Tuning an antibody Fv against a nucleotidyltransferase domain-containing protein

Target sequence: MGFKIGLAEKRKERLERELNRLVPEIIRLGVEKIILFGSLSSNEIHKASDIDLVVVQKTKKRFLERLDEFYNYLKPNVAVDIFVYTPEEFNGMKDRNSFIKYALNKGRIIYEK

Starting VH and VL sequences: VH: QVQLVQSGAEVKKPGSSVKVSCKASGGNIIRLAISWVRQAPGQGLEWMGWIYALAGAENYAQKFQGRVIITADESSNTAYMELNSLKSEDTAVYYCAKIALPSDYDYEHDLGFALHIWGQGTMVTVSS VL: DIVLTQTPLSLPVSLGDQASISCRSSQSLLGSSGNTYLHWYLQKPGQSPKLLIYKVSNRASGVPDRFSGSGSGTDFTLKISRVEAEDLGVYFCSQVGGDFDVTFGAGTKLELK

Modelled complex:
């Protein structure tokens, strides 16, 4: 028990430091919304994915081009899943996509323009 | 570690369809970006398309547009490639391969979207 | 459409030789992020391709340091300083394009004299 609890607390601190670094940088890229979900949002730190973010951005770039831009700019120090959608994509998916519905239900909005 | 195991060899007639499966272990298929690549006997590698199912993103090579459908099923943890209207020149080994995403590793392990994990291949023979 | 031209198509060697394989692109592969997504794969007889070199010059995990990649823009080279029997097979260069479409070179068969 204590060993697992101590590791989870150290991991949580590492994830929170990285999230606190990433969010201002994501805002600097010009975004409409950031939703945090996954293990850090649910306080289940032992999950495989460390930080899960849905980002809404007005852009004409294709999905993988957005990934390339975000990761090369942000240079995350932990495993981070970042999903970048346009407002149109996000609004079209939030009622139909089970992952986006999960993110909205279990996650929290940590930035909204 | 992610592993990809494909369905067995198939023999098909011209005009029919084939659906090759690619089962993931050590990861969730919908969180994986999966590319499909084929290789005709004695020939090089030919990209067919990719899917990133969770993200709702996909792309197909123009040559296969309208004939290929790439999907992923979370409940079975399996990706599929369906090729329709088969011709003899579609005889090939079909591979699924995982695209290395920046999210798979820390930034310093960015593999540039390389195909870093491959299935064992599925031989599809199209003959009358 | 990007075309990758590999030379030679067949490269007979003796064990211990230096080997050099060229991959020339019809267009510059320098991306907007400053990265060049040119990769090398080795396919041994009866096996799936395996990632050897990524982003021009980086060795994949477990790849011996006798393998080196170099180049920029349109001209790229894979070198093997001392060929060993386990190095025999077909080498493919590959690029990931602007819409993240994938192109392969035709392959270079490294084989014994």
């Amino acid at each position: 028990m204590g060993f697992k609890i101590g590791l989870a607390e150290k991991r949580k601190e590492r994830l929170e430091r990285e999230l606190n670094r990433l969010v201002p940088e994501i805002i600097r890229l010009g975004v409409e919304k950031i939703i945090l979900f996954g293990s850090l949002s649910s306080n289940e730190i032992h999950k495989a994915s460390d930080i899960d973010l849905v980002v809404v951005q007005k852009t004409k770039k294709r999905f993988l081009e957005r990934l390339d831009e975000f990761y090369n700019y942000l240079k995350p120090n932990v495993a981070v899943d970042i999903f970048v959608y346009t407002p149109e994509e996000f609004n079209g998916m939030k009622d139909r996509n089970s992952f986006i519905k999960y993110a909205l239900n279990k996650g929290r909005i940590i930035y909204e323009k | 570690q992610v592993q990809l195991v494909q369905s067995g060899a198939e023999v098909k007639k011209p005009g029919s369809s084939v659906k090759v499966s690619c089962k993931a272990s050590g990861g969730n298929i919908i969180r994986l970006a999966i590319s499909w690549v084929r290789q005709a006997p004695g020939q090089g590698l030919e990209w067919m398309g990719w899917i990133y199912a969770l993200a709702g993103a996909e792309n197909y090579a123009q040559k296969f547009q309208g004939r290929v459908i790439i999907t992923a099923d979370e409940s079975s943890n399996t990706a599929y490639m369906e090729l329709n209207s088969l011709k003899s020149e579609d005889t090939a080994v079909y591979y699924c391969a995982k695209i290395a995403l920046p999210s798979d590793y820390d930034y310093e392990h960015d593999l540039g979207f390389a195909l870093h994990i491959w299935g064992q291949g599925t031989m599809v023979t199209v003959s009358s | 459409d990007i075309v990758l031209t590999q030379t030679p198509l067949s490269l007979p060697v003796s064990l211990g030789d230096q080997a050099s394989i060229s991959c020339r692109s019809s267009q510059s592969l320098l991306g907007s992020s400053g990265n060049t997504y040119l990769h090398w794969y080795l396919q041994k007889p009866g096996q799936s391709p395996k990632l050897l070199i990524y982003k021009v010059s980086n060795r994949a995990s477990g790849v011996p340091d006798r393998f080196s990649g170099s180049g920029s823009g349109t001209d790229f080279t894979l070198k093997i300083s001392r060929v060993e029997a386990e190095d025999l097979g077909v080498y493919f260069c590959s690029q990931v394009g602007g819409d993240f479409d994938v192109t392969f070179g035709a392959g270079t068969k490294l084989e014994l004299k």

The site on this nucleotidyltransferase domain-containing protein includes a helical stretch bearing Phe63, Leu64, Leu67, Asp68, Tyr71 and Asn72, with Arg62 just before it. Strands contribute Asp52, Asp81, Phe83 and Tyr85, and another helix adds Phe99. All structures and binding effects described here come from prediction rather than measurement.

Numbering is sequential along each chain. Antibody residues carry VH or VL, and unlabelled residues are the target's. Each round mutates the best design so far, the incumbent, and is compared with it.

Round 1 changes VH Ala55 to Val in CDR-H2, where the alanine rests against Phe63 and Phe83. With this mutation, the predicted complex is weaker. Valine keeps both contacts and adds a backbone hydrogen bond to Tyr85, while CDR-L3 gains contacts with Phe63 and Leu64. These gains do not explain the loss, and alanine stays.

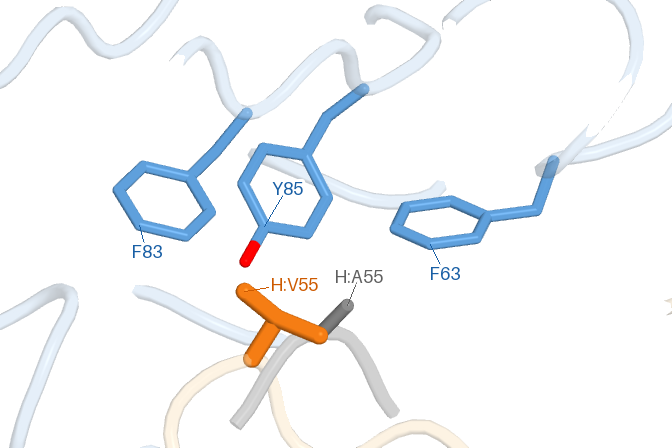
VH Ala55 to Val beside Phe63, Phe83 and Tyr85, with the old side chain gray, the new one orange and target residues blue. The close-ups each come from a single predicted structure, whose polar contacts are dashed; the discussion ignores those that don't recur across predictions.

Round 2 pairs VH Leu54 to Trp with VH Tyr107 to Ile. The leucine, in CDR-H2, packs against Phe83 and Phe99, and the tyrosine, in CDR-H3, against Lys75. Computed affinity is maintained. Tryptophan extends the aromatic packing to Phe37, while isoleucine only grazes Lys75. The changes may cancel, or both may matter little. Neither is kept.

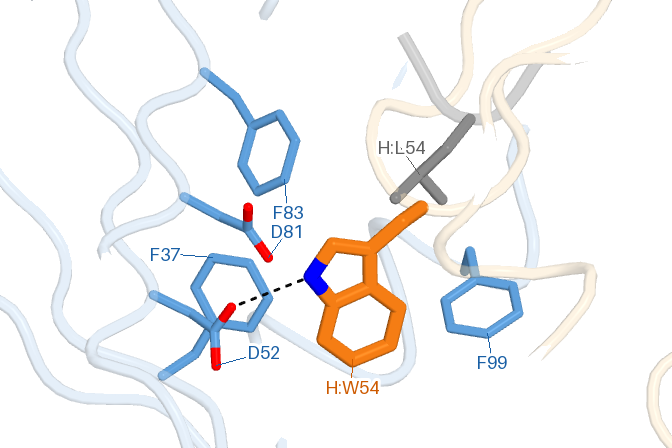
VH Leu54 to Trp among Phe37, Phe83 and Phe99.

Round 3 takes VH Ser103 to Thr, at a CDR-H3 position lying against Tyr71. The mutation appears neutral for predicted binding. Threonine makes the same contact and retains a hydroxyl, so its extra methyl seems to fit without adding anything. The incumbent stands.

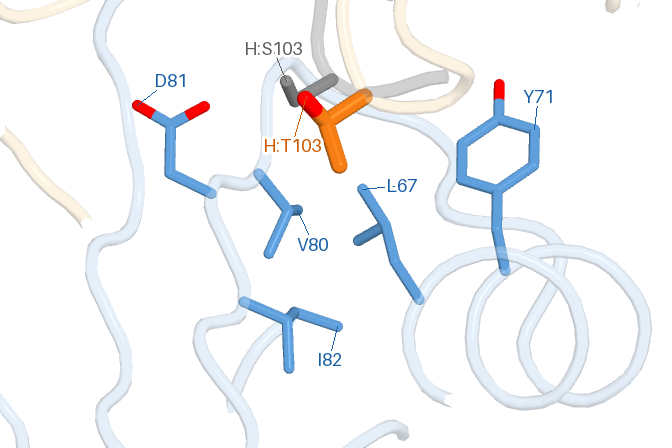
VH Ser103 to Thr near Leu67, Tyr71 and Asp81.

Round 4 changes VL Tyr37 to Arg in CDR-L1. The tyrosine both packs against Asp68 and hydrogen bonds to it. With arginine, the modelled complex is about as tight as before. A salt bridge to Asp68 replaces the old contacts, apparently an even trade, perhaps because burying charges costs their hydration. Tyrosine remains.

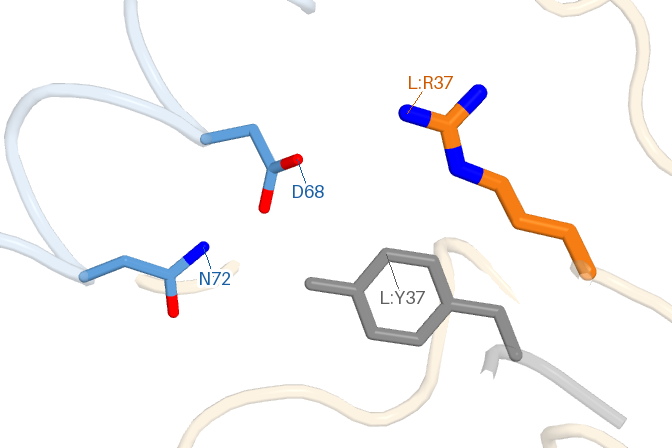
VL Tyr37 to Arg with Asp68 and Asn72.

Round 5 combines VH Tyr52 to Gln in CDR-H2 with VL Gly98 to Asp in CDR-L3. The tyrosine leans on Phe83, and the glycine just brushes Glu65. Predicted affinity worsens. Glutamine hardly reaches Phe63 or Phe83, and the new aspartate sits close to the similarly charged Glu65. Lost packing, repulsion or both could be responsible, and the pair is dropped.

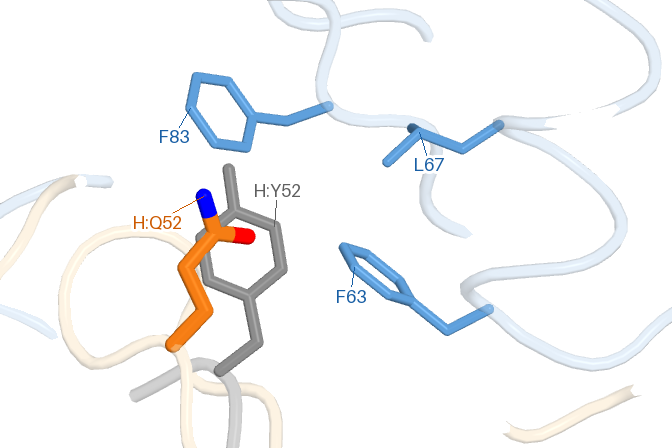
VH Tyr52 to Gln near Phe63, Leu67 and Phe83.

Round 6 brings VH Arg31 to Ile together with VH Asp106 to Glu. The arginine, in CDR-H1, forms salt bridges with the target's Asp52 and Asp81, while the CDR-H3 aspartate skims Pro76. In the model, binding appears unaffected. Neither new residue holds a lasting contact, and the antibody shifts on the target. The salt bridges may be worth less than they look, or the shift may compensate. The incumbent is unchanged.

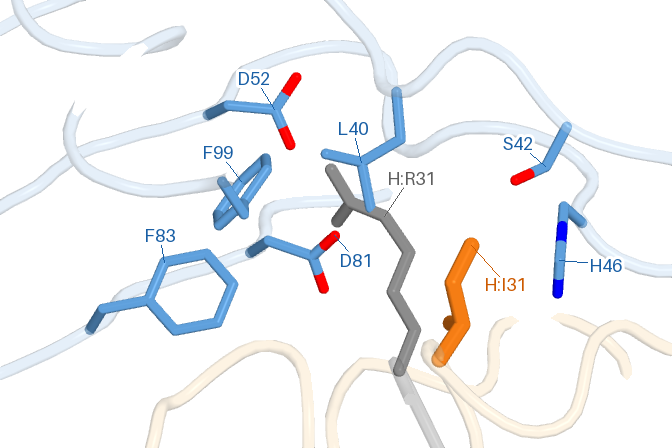
VH Arg31 to Ile near the target's Asp52, Asp81 and Phe83.

Round 7 changes VL Phe100 to Met in CDR-L3, where the ring lies against Leu64. Once methionine is introduced, the predicted complex is tighter. It touches both Phe63 and Leu64, and its neighbours rearrange. VH Trp50 picks up Phe63 as VH Ala55 lets it go, VH Phe113 moves from Asp68 to Leu67, and VL Asn35 gains a hydrogen bond to Asp68. A flexible hydrophobic chain probably lets the surfaces settle together better than the rigid ring does. This design becomes the incumbent, and subsequent contacts are read from it.

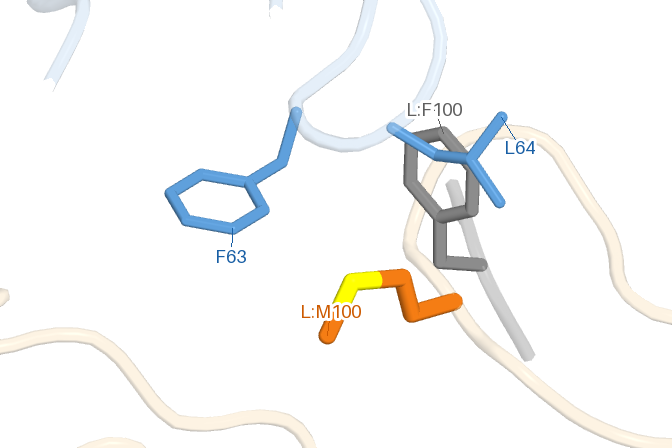
VL Phe100 to Met at Phe63 and Leu64, with the old antibody laid onto the new pose.

Round 8 tries VH Tyr52 to Trp. The tyrosine now contacts both Phe63 and Phe83. Computed affinity holds level. Tryptophan keeps both partners and reaches Leu67 too, suggesting that there is room here but little reward for more aromatic surface. It is not adopted.

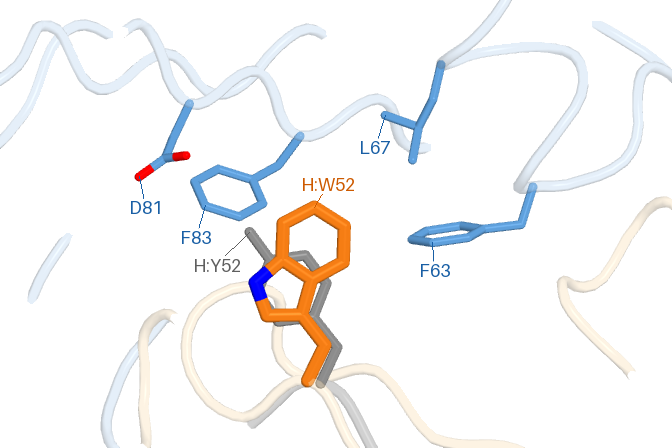
VH Tyr52 to Trp among Phe63, Leu67, Asp81 and Phe83.

Round 9 takes VH Pro102 to Val, at a CDR-H3 residue that sits against Tyr71. The mutation appears to compromise predicted binding. Valine still touches Tyr71, so the contacts offer no explanation. Proline restricts the backbone and may hold the loop in a suitable shape. It stays.

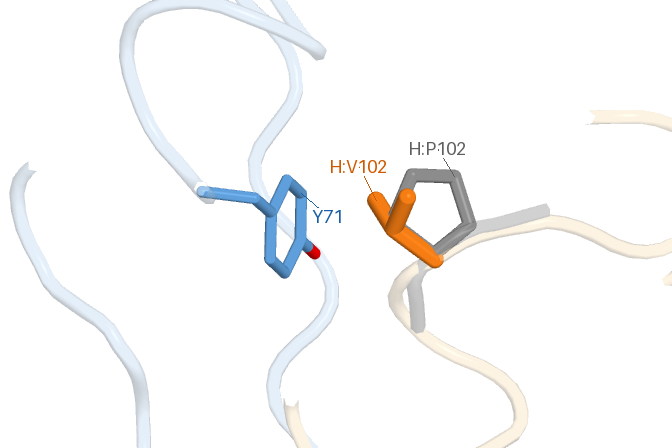
VH Pro102 to Val against Tyr71.

Round 10 changes VH Ser103 to Glu. In the present incumbent, serine packs against Tyr71 and Asp81 and hydrogen bonds to the latter. With glutamate, the modelled complex is weaker. The hydrogen bond moves to Tyr71, and the new carboxylate lies close to Asp81. VH Tyr105 gains Ala79, while VH Tyr52 loses Phe63. Since neutral threonine was tolerated earlier, charge repulsion is a likely cause. Serine is retained.

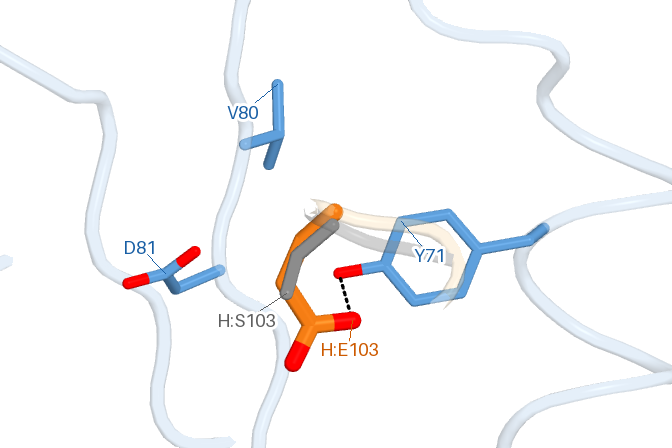
VH Ser103 to Glu beside Tyr71, Val80 and Asp81.

Round 11 pairs VH Arg31 to Lys with VL Gly97 to Ala. The arginine bridges Asp52 and Asp81, and the CDR-L3 glycine lightly touches Leu64. Predicted affinity is essentially unchanged. Neither replacement keeps a stable contact, even though lysine preserves the charge. The pose shifts, returning VH Trp50, VH Ala55 and VH Phe113 to their starting partners and breaking the hydrogen bond from VL Ser33 to Asp68. As in round 6, the arginine's bridges seem dispensable when the antibody can resettle. Neither mutation is carried forward.

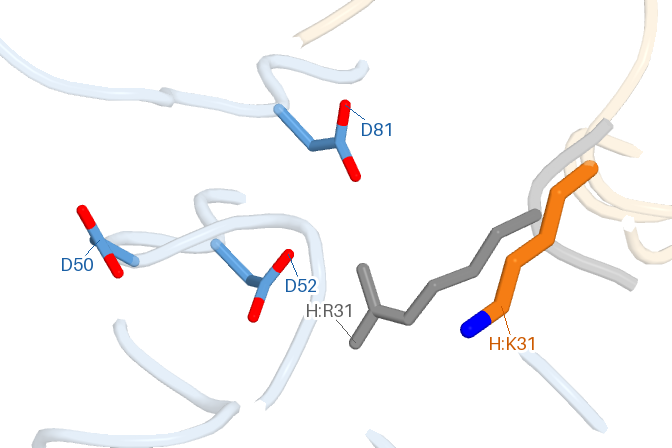
VH Arg31 to Lys near the target's Asp50, Asp52 and Asp81.

Round 12 changes VH Pro102 to Asp, again replacing the ring that meets Tyr71. In the model, this appears to compromise binding severely. Aspartate still contacts Tyr71 but places a negative charge near Asp68. Valine suggests that losing proline already has a cost, and repulsion plausibly adds to it. The mutation is discarded.

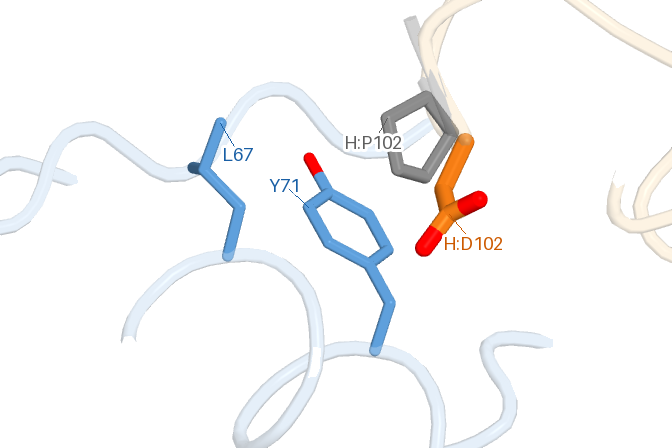
VH Pro102 to Asp with Leu67 and Tyr71.

Round 13 takes VL Asp99 to Arg in CDR-L3, where the aspartate lies against Arg62. When the charge is reversed, the predicted complex is weaker. Two arginines now sit close together, and the pose moves. VH Trp50 loses Phe63 and VH Ser103 loses Asp81, while VH Tyr105 finds Val78 and Ala79. Repulsion from Arg62 probably disturbs the wider interface, and aspartate stays.

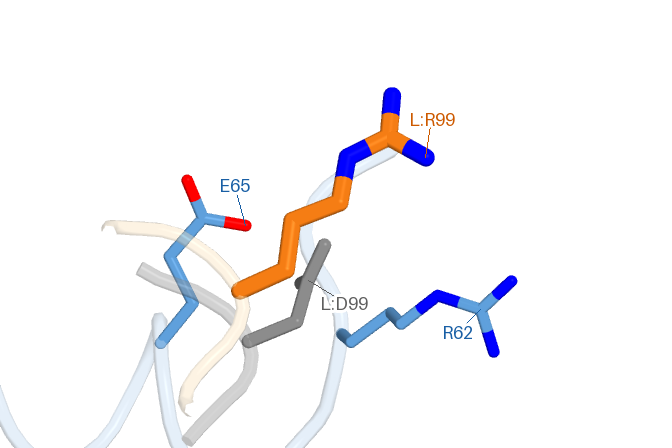
VL Asp99 to Arg near Arg62 and Glu65, with the old antibody laid onto the new pose.

Round 14 changes VL Met100 to Ile, at the position covering Phe63 and Leu64. Computed affinity falls. Isoleucine touches the same pair, but VL Gly98 loses its backbone hydrogen bond with Phe63, and VH Tyr52 also loses contact with that residue. Phenylalanine, isoleucine and methionine are all hydrophobic, so shape seems to decide, favoring the flexible, unbranched chain. Methionine remains.

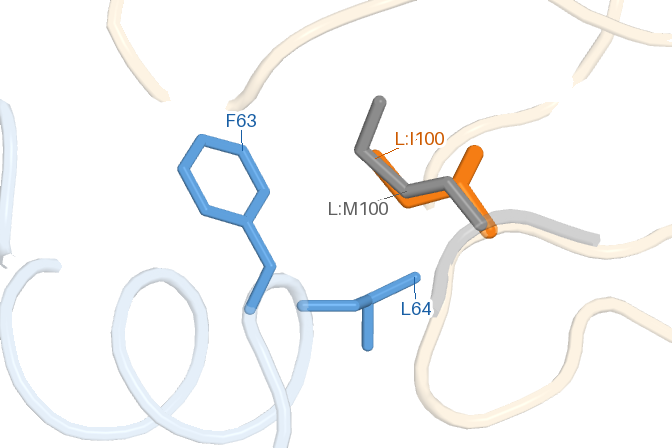
VL Met100 to Ile against Phe63 and Leu64.

Round 15 tries VH Gly56 to Leu in CDR-H2. The glycine makes only glancing contact with Tyr85, Met93 and Asn97. The mutation appears to weaken predicted binding. Leucine packs against the target's Met93, Asn97, Phe99 and Ile100, so lack of contact is not the explanation. The loop may need a backbone conformation that suits glycine, or the space may be too tight. Glycine is kept.

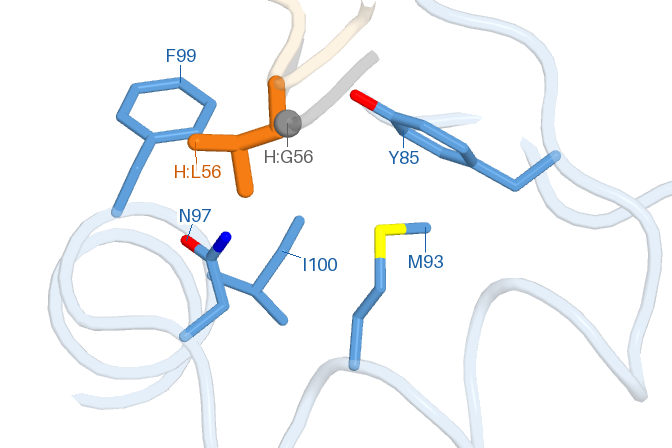
VH Gly56 to Leu among the target's Tyr85, Met93, Asn97, Phe99 and Ile100.

Round 16 combines VH Ala53 to Pro with VH Tyr107 to Ile. The CDR-H2 alanine touches Phe99, and the tyrosine now lies against Asn72 and Lys75, hydrogen bonding to Asn72. With both mutations, the modelled complex is about the same. Proline keeps the Phe99 contact, while isoleucine has no consistent partner. Together with round 2, this suggests that the tyrosine contributes little, though it is never changed alone. The incumbent stands.

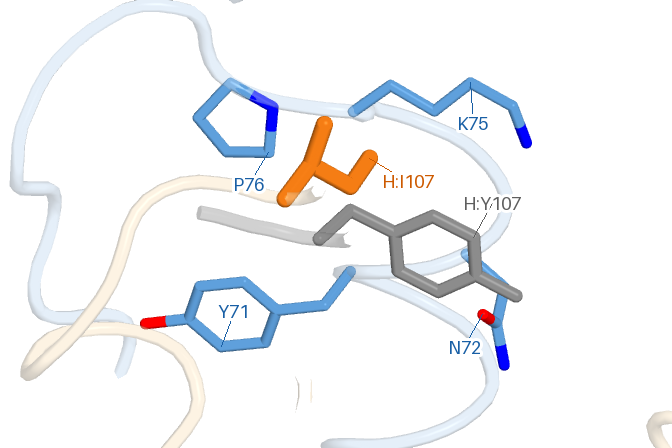
VH Tyr107 to Ile near Tyr71, Asn72, Lys75 and Pro76.

Round 17 pairs VH Tyr52 to Arg with VL Gly31 to Leu. The tyrosine packs against Phe63 and Phe83, and the CDR-L1 glycine has no persistent contact. Predicted affinity improves. Arginine gives up Phe63 but keeps Phe83 and forms a salt bridge with Asp81, while leucine brushes Leu64 and Asp68. VL Ser33 gains contact with Asn72, and VH Ser103 leaves Tyr71. Arginine offers packing and a complementary charge together, which neither glutamine nor tryptophan did. That is a plausible reason, but the leucine's share cannot be separated. Both mutations enter the incumbent.

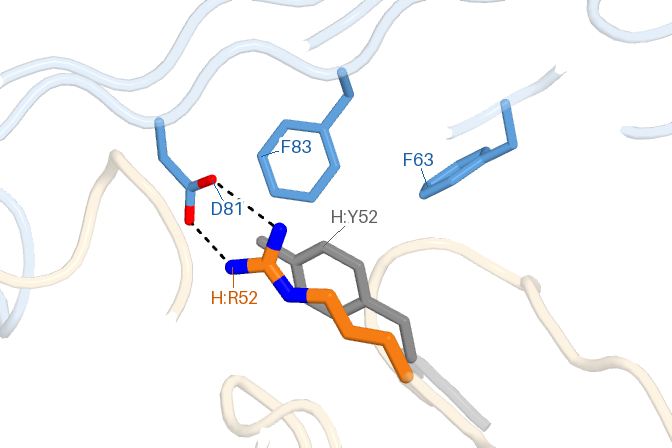
VH Tyr52 to Arg with Phe63, Asp81 and Phe83.

The best design overall therefore carries VL Phe100 to Met, VH Tyr52 to Arg and VL Gly31 to Leu. It is predicted to bind far better than the starting antibody, and its interface is modelled with confidence.

Final VH and VL sequences: VH: QVQLVQSGAEVKKPGSSVKVSCKASGGNIIRLAISWVRQAPGQGLEWMGWIRALAGAENYAQKFQGRVIITADESSNTAYMELNSLKSEDTAVYYCAKIALPSDYDYEHDLGFALHIWGQGTMVTVSS VL: DIVLTQTPLSLPVSLGDQASISCRSSQSLLLSSGNTYLHWYLQKPGQSPKLLIYKVSNRASGVPDRFSGSGSGTDFTLKISRVEAEDLGVYFCSQVGGDMDVTFGAGTKLELK

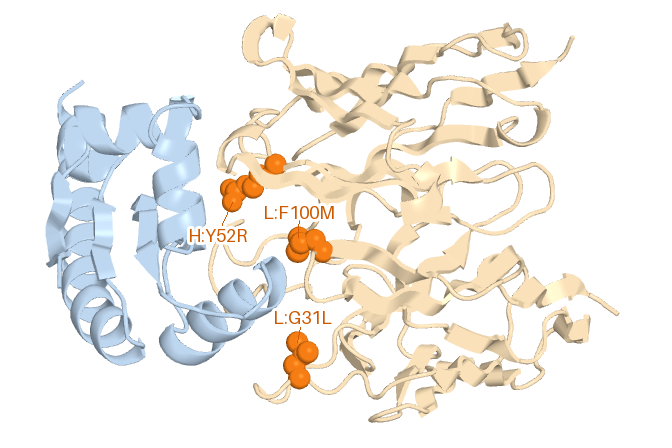
The final complex, with the target pale blue, the antibody pale orange and the side chains that differ from the start as orange spheres.

For this target, the predictions favor close hydrophobic cover of Phe63 and Leu64. Methionine is the best residue tried at VL 100, supported by VH Trp50, VH Phe113 and backbone hydrogen bonds from VL Gly98. Against Phe83 and Phe99, VH Leu54 appears sufficient, with small residues preferred at VH 55 and VH 56. Beside Tyr71, proline is favored at VH 102.

Around this core, the predictions favor complementary polar groups. Asp81 is met by arginine at VH 52, selected together with leucine at VL 31, and by a small hydroxyl side chain at VH 103. Asp68 takes hydrogen bonds from VL Ser33, VL Asn35 and VL Tyr37, and Arg62 forms a salt bridge with VL Asp99. VH Arg31 and VH Tyr107 look more replaceable.

The predictions argue against acidic residues near Asp68, Asp81 and possibly Glu65, and against a basic one beside Arg62. They also discourage enlarging the small CDR-H2 residues merely to add contacts, since a side chain that touches more of this target is not necessarily expected to bind it better.